Edits to a minibinder against a DUF6922 domain-containing protein

The target is a DUF6922 domain-containing protein from Hymenobacter.

Target sequence: MEKRPTPTPEAIAPATVPLAVPAPLAEHLPTLLWDVDPDTIDPQAMARTIVQRVIQRGSKEDWAAMLEYYGRPRVQEIVETVPYMSDAAIAAVCQFFHIEKETLRCYQRKQSIPQTFNS

Starting binder sequence: SKRLFRLAIKLKRIMDKSIELVRELMREIEREYPDYKNNPYARRLYLLAKMYERGEEIDKDDLDEFIYELYDQ

This is the structural model for those sequences.
């Protein structure tokens, strides 16, 4: 029988990882989310906006951090449903995820929205 | 909202033409949305206009992103 309680390894919540966004992206979030109070940034609740901004203006490190935090399948699902991306972002996403631009909501919307928005 | 969409389109059409028109639009936003700071869409529209009024270059993708989001609503 064990004679004394051994200090247990610190009790951890095993399936729980820190929900903090990796440091490169975390430091960049206030800049990417220029329209949001930095004190209210919630990466869990704001995934759509964060993914959209990283795809359009994020560094390579931001992309890697985004994929690590949200996971590739969730990022792809978000990308397919966001209402807008630039043409360059559409091309990058299609190449990265190996998908056709016709599956993207943002591309479909560009085809159906009146061009008078641009004149 | 239809009102916000109209104001966003107006910003897109005037922002390269006259800073005075942008200032007038900012006043219009303040009148239509007195509590704009607590309305995420009105706040975002106002911030875009204010960035231009301050002489900052507005990324066209930021404005188009907003317009497309408003249209989707």
């Amino acid at each position: 029988m064990e004679k004394r309680p051994t200090p247990t390894p610190e009790a951890i919540a095993p399936a729980t990882v820190p929900l903090a966004v990796p440091a490169p992206l975390a430091e960049h979030l206030p800049t990417l989310l220029w329209d949001v109070d930095p004190d209210t940034i919630d990466p869990q609740a704001m995934a759509r906006t964060i993914v959209q901004r990283v795809i359009q203006r994020g560094s390579k490190e931001d992309w890697a951090a985004m994929l690590e935090y949200y996971g590739r399948p969730r990022v792809q699902e978000i990308v397919e449903t966001v209402p807008y991306m630039s043409d360059a972002a559409i091309a990058a996403v299609c190449q990265f995820f190996h998908i056709e631009k016709e599956t993207l909501r943002c591309y479909q919307r560009k085809q159906s929205i009146p061009q008078t928005f641009n004149s | 909202s239809k009102r916000l969409f109209r104001l966003a389109i107006k910003l897109k059409r005037i922002m390269d033409k006259s800073i005075e028109l942008v200032r007038e639009l900012m006043r219009e936003i303040e009148r239509e949305y007195p509590d704009y700071k607590n309305n995420p869409y009105a706040r975002r529209l106002y911030l875009l206009a204010k960035m231009y009024e301050r002489g900052e270059e507005i990324d066209k993708d930021d404005l188009d992103e907003f317009i497309y989001e408003l249209y989707d609503q």

All structures and effects on binding described here are computed by a structure prediction model, and none has been measured.

In trial 1, D72N is predicted to weaken binding. Asp72, in the binder's fourth helix, forms salt bridges with target Arg105 and Arg109, and with asparagine there the model cannot place the binder reliably. The amide is similar in size but neutral, which suggests that the negative charge matters. The starting sequence remains the working design.

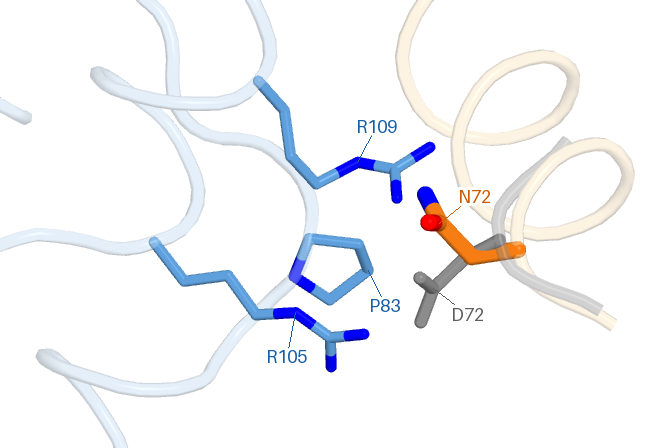
D72N, overlaid on the earlier design's pose, with the old side chain in gray, the new one in orange and target Pro83, Arg105 and Arg109 in blue. The close-ups each come from a single predicted structure, whose polar contacts are dashed; the text goes by what most predictions agree on, which may be fewer bonds.

In trial 2, D72K is disfavored by the calculation. Lysine puts a positive charge where the aspartate meets the two target arginines, and again no dependable pose emerges. Repulsion may contribute, although loss of the acid would explain both results at this position. The edit is dropped.

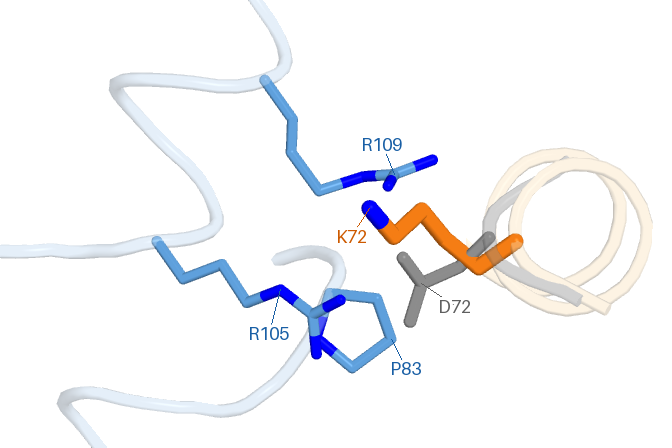
D72K, overlaid on the earlier design's pose, beside target Pro83, Arg105 and Arg109.

Trial 3, I14V, leaves predicted affinity about the same. Neither isoleucine nor the smaller valine at this first-helix position makes a consistent contact with the target. Elsewhere, binder Arg44 gains a contact with target Trp34 to no evident benefit, and Ile14 stays.

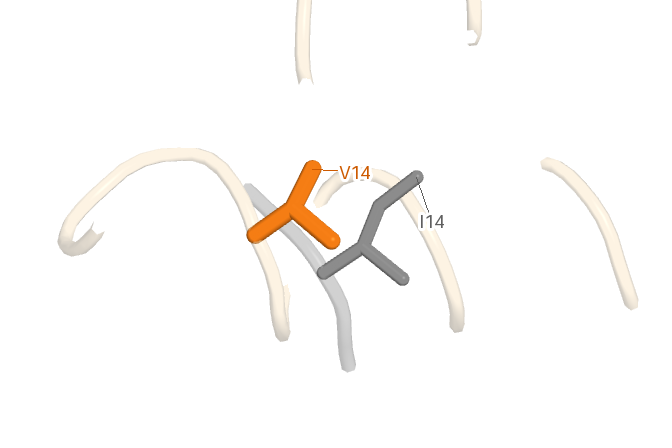
I14V, with no target residue near enough to be drawn.

In trial 4, K12Q has no clear effect on predicted binding. Lys12, in the binder's first helix, donates a hydrogen bond to the backbone of target Phe117, whereas glutamine only grazes target Phe117 and Asn118. That hydrogen bond therefore seems dispensable. The working design is unchanged.

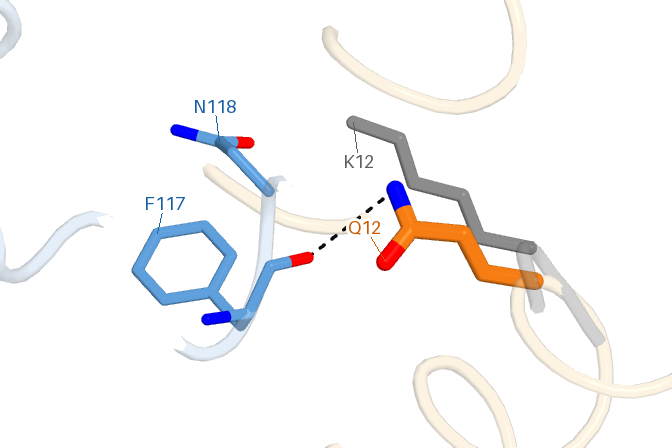
K12Q next to target Phe117 and Asn118.

The variant in trial 5, Y71H/D72A, is less likely to bind, by the model. Binder Tyr71 lies against target Arg109 and Ile113, and the pair of edits shrinks this ring while removing the neighboring acid, leaving the binder's placement uncertain. Losing Asp72 could account for the result alone, so the histidine cannot be judged. Neither edit is kept.

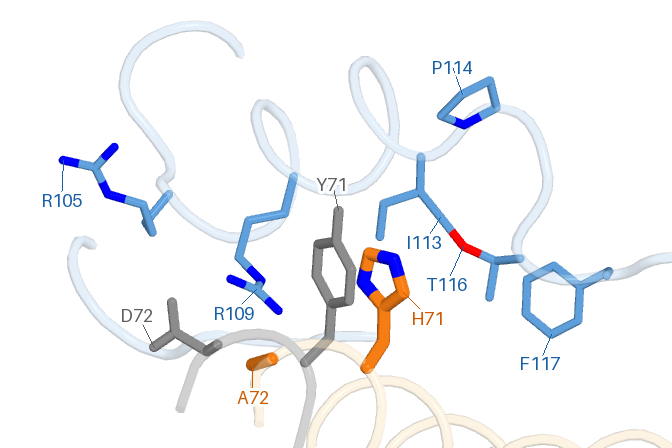
Y71H/D72A among target residues including Arg105, Arg109, Ile113 and Phe117.

Trial 6, D61S, is roughly neutral in the calculation. Asp61, early in the binder's fourth helix, rests against target Tyr84 and hydrogen bonds to it, while serine touches target Gln56 instead. The salt bridge from binder Asp72 to target Arg105 also disappears. Apparently neither that bridge nor the bond to the tyrosine is essential, but the edit brings no gain and is not adopted.

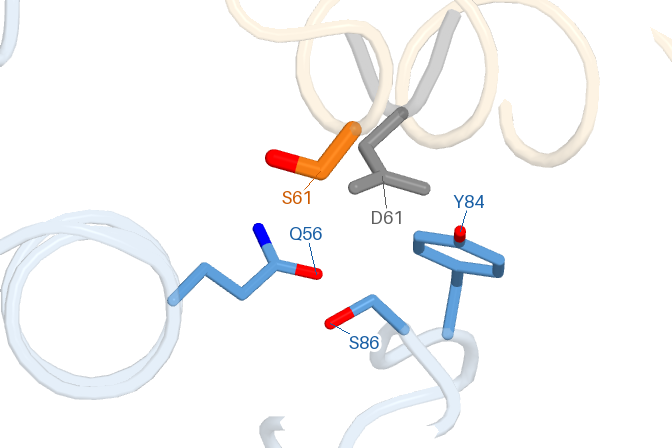
D61S with target Gln56, Tyr84 and Ser86.

With E65I in trial 7, predicted affinity is lower. Glu65, midway along the binder's fourth helix, contacts target Gln52 and Tyr84, forms a salt bridge with target Arg53 and hydrogen bonds to target Gln56. The isoleucine variant has no well-defined binding mode, plausibly because a branched hydrocarbon cannot satisfy these polar partners. The glutamate is retained.

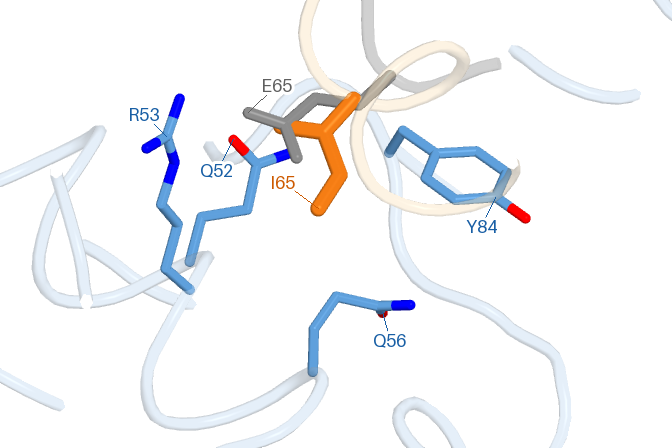
E65I facing target Gln52, Arg53, Gln56 and Tyr84.

In trial 8, R43N/D61A is predicted to weaken binding. Arg43, in the binder's third helix, hydrogen bonds to the backbone of target Asp35, and binder Asp61 bonds to target Tyr84. With both side chains shortened, the model does not settle on a trustworthy complex. The tolerance of serine at position 61 casts some suspicion on R43N, but the two effects cannot be separated. Both edits are discarded.

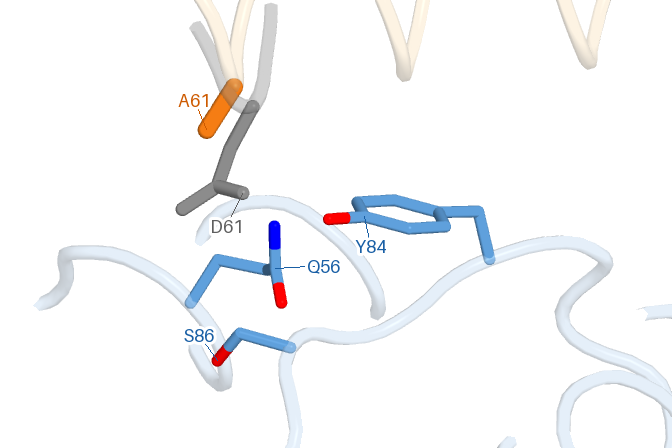
The D61A edit of trial 8, with target Gln56, Tyr84 and Ser86.

The calculation disfavors trial 9, E65Q/E69D. The first edit removes the charge that pairs with target Arg53, and the second shortens a fourth-helix glutamate that only brushes target Pro83. The resulting pose is too uncertain to interpret. A need for charge at binder position 65 would agree with E65I, although E69D may share the blame. The working design is still the starting sequence.

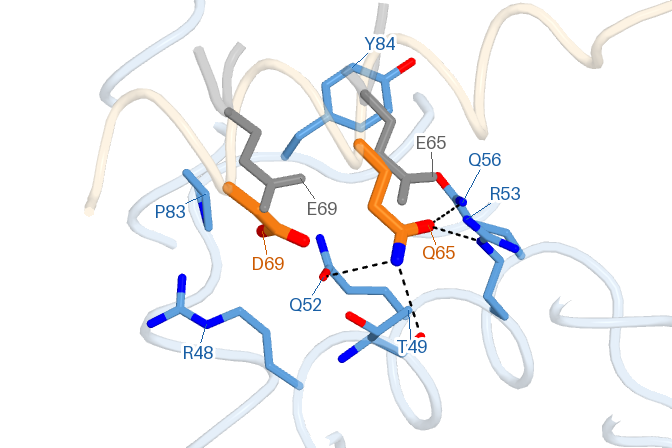
E65Q/E69D with target residues including Gln52, Arg53, Gln56, Pro83 and Tyr84.

In trial 10, D64M/Y68A is predicted to strengthen binding greatly. Both positions lie in the binder's fourth helix. Asp64 touches only target Tyr84, whereas methionine also reaches target Phe117. Binder Tyr68 leans on target Tyr84 and Lys110, while alanine sits against target Pro83 and Phe117 and preserves the backbone hydrogen bond to target Arg109.

A reasonable reading is that removing the bulky tyrosine makes room for the target's phenylalanine, and that a flexible, nonpolar methionine suits two aromatic rings better than a carboxylate does. This trial cannot divide the credit between them. The gain comes even though binder Glu65 loses its hydrogen bond to target Gln56 and its contact with target Tyr84. Both edits enter the working design.

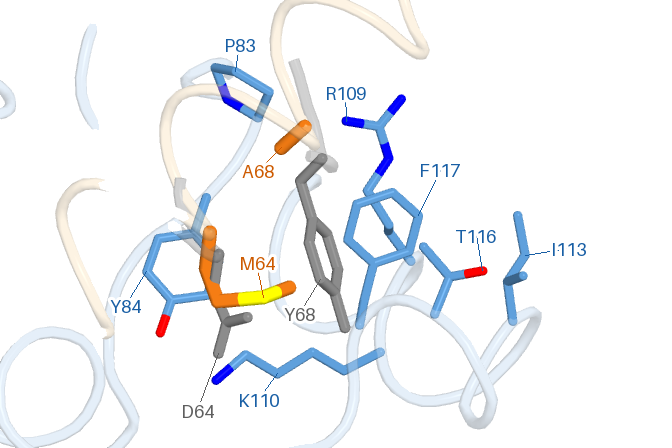
D64M/Y68A with target residues including Pro83, Tyr84, Arg109, Lys110 and Phe117.

Trial 11, E65D, makes the design much less likely to bind, by the model. In the working design, Glu65 lies along target Gln52 and Arg53 and forms a salt bridge with the latter. Aspartate still touches the glutamine but pairs with target Arg48, while binder Asp62 takes up target Arg53. Target Asp35 also trades close packing with binder Arg44 for contact with binder Leu47. Since the charge is conserved, the reach of glutamate appears to matter, and the edit is rejected.

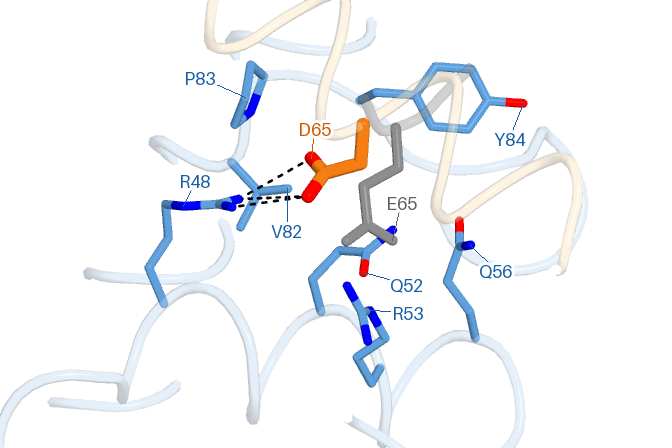
E65D with target residues including Arg48, Gln52, Arg53 and Gln56.

In trial 12, R43M lowers predicted affinity. Binder Arg43 now makes only glancing contact with target Asp35, and methionine makes no lasting contact at all. So small a difference does not readily explain the result, though longer-range attraction to the aspartate may play a part. The arginine stays.

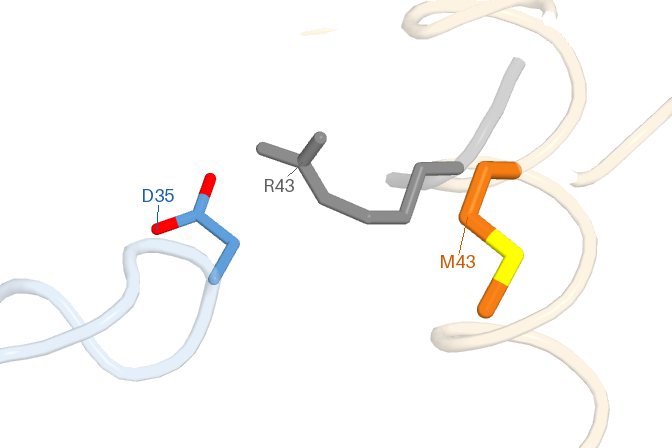
R43M near target Asp35.

Trial 13, D61P, is strongly disfavored by the calculation. Binder Asp61 still touches and hydrogen bonds to target Tyr84, and the proline variant cannot be positioned with any certainty. Because serine gives up that bond at no clear cost in the starting design, the likelier cause is proline itself, whose rigid ring may distort this part of the fourth helix or fit poorly against the target. The edit is set aside.

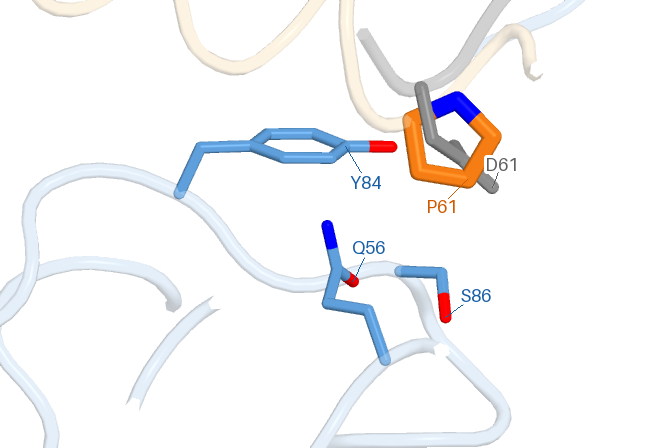
D61P with target Gln56, Tyr84 and Ser86.

With D62E in trial 14, predicted affinity is higher. Asp62, in the binder's fourth helix, contacts target Trp34 and forms a salt bridge with target Arg57. Glutamate keeps both interactions, adds a hydrogen bond to the tryptophan and lies against the arginine, probably because its extra methylene brings it within better reach of both. Nearby, binder Leu47 meets target Trp34, and binder Glu65 exchanges target Arg53 for a salt bridge with Arg57 and a hydrogen bond to Gln56. The edit is carried into the working design.

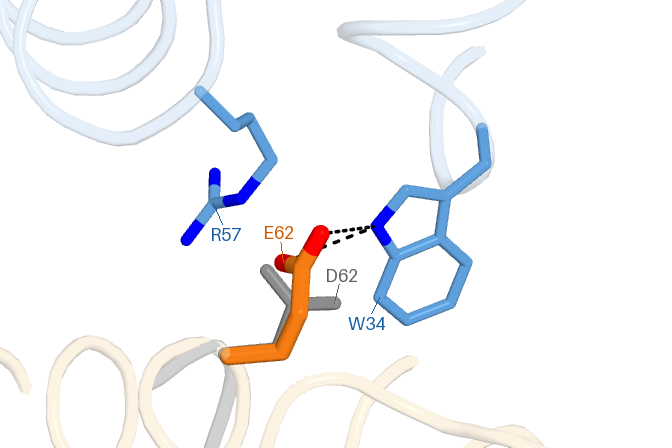
D62E with target Trp34 and Arg57.

In trial 15, E24R leaves predicted binding essentially unchanged. Position 24 is in the binder's second helix, where neither residue engages the target steadily, which probably explains why a charge reversal is tolerated. Binder Glu62 loses its packing against target Trp34 without apparent cost. The edit is not taken up.

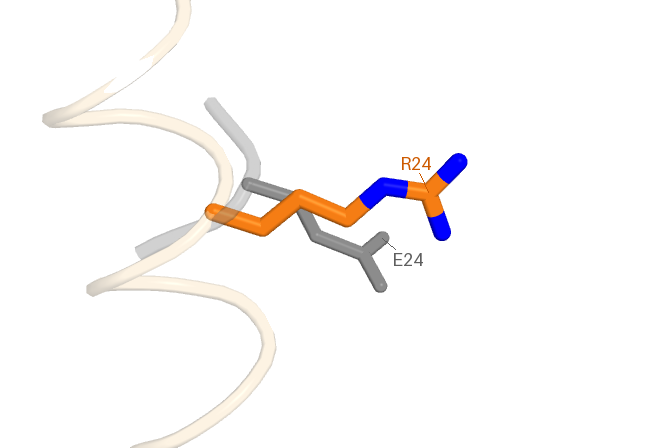
E24R, with no target residue close enough to appear.

In trial 16, M64D is predicted to weaken binding. The restored aspartate keeps the contact with target Tyr84 but loses the one with target Phe117, and binder Tyr71 no longer rests on target Arg109. New contacts from binder Phe5, Arg44 and Asp59 to target Phe117, Trp34 and Arg57, respectively, do not compensate. This reversion isolates Met64 and indicates that it contributes in its own right, at least alongside Ala68 and Glu62. The methionine is kept.

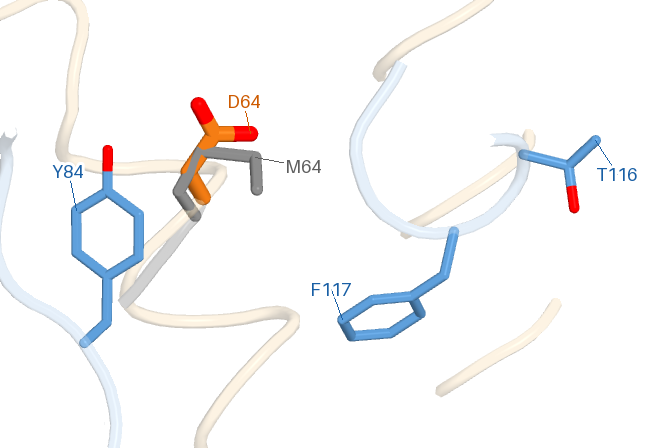
M64D with target Tyr84, Thr116 and Phe117.

The best design overall is that of trial 14, which carries D62E/D64M/Y68A. By the model it is far more likely to bind than the starting design, and its interface is predicted with confidence.

Final binder sequence: SKRLFRLAIKLKRIMDKSIELVRELMREIEREYPDYKNNPYARRLYLLAKMYERGEEIDKDELMEFIAELYDQ

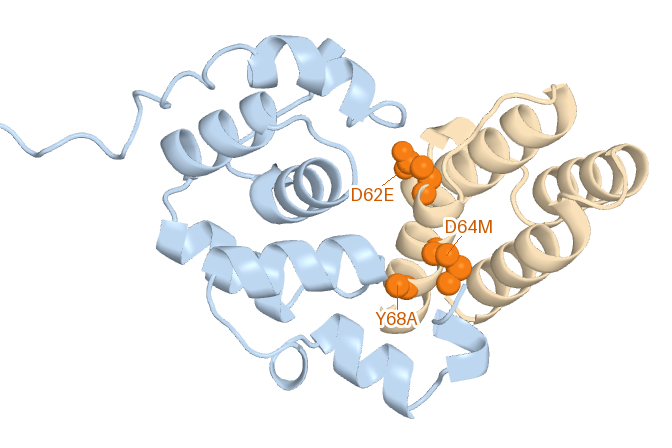
The whole final complex, with the target in pale blue, the binder in pale orange and the side chains changed by D62E/D64M/Y68A as orange spheres.

Against this target, the predictions favor a fourth helix that combines a nonpolar patch with well-placed acids. Binder Met64, a small Ala68 and Tyr71 gather around target Phe117 and between them cover target Pro83, Tyr84, Arg109 and Ile113, though only the methionine is tested alone. Glutamate is preferred to aspartate at binder positions 62 and 65, where both join binder Asp59 in pairing with target Arg57, and an acid is favored at position 72, opposite target Arg105 and Arg109. From the binder's third helix, Leu47, Leu48 and Met51 offer a hydrophobic surface to target Trp34, and Arg44 pairs with target Asp35, although no trial varies these four.

The predictions argue against neutralizing or reversing the charge of binder Asp72, shortening Glu65 or making it nonpolar, returning aspartate to position 64, putting proline at position 61 and replacing Arg43 with methionine. The edits tried at binder positions 12, 14 and 24, like serine at position 61, make little computed difference.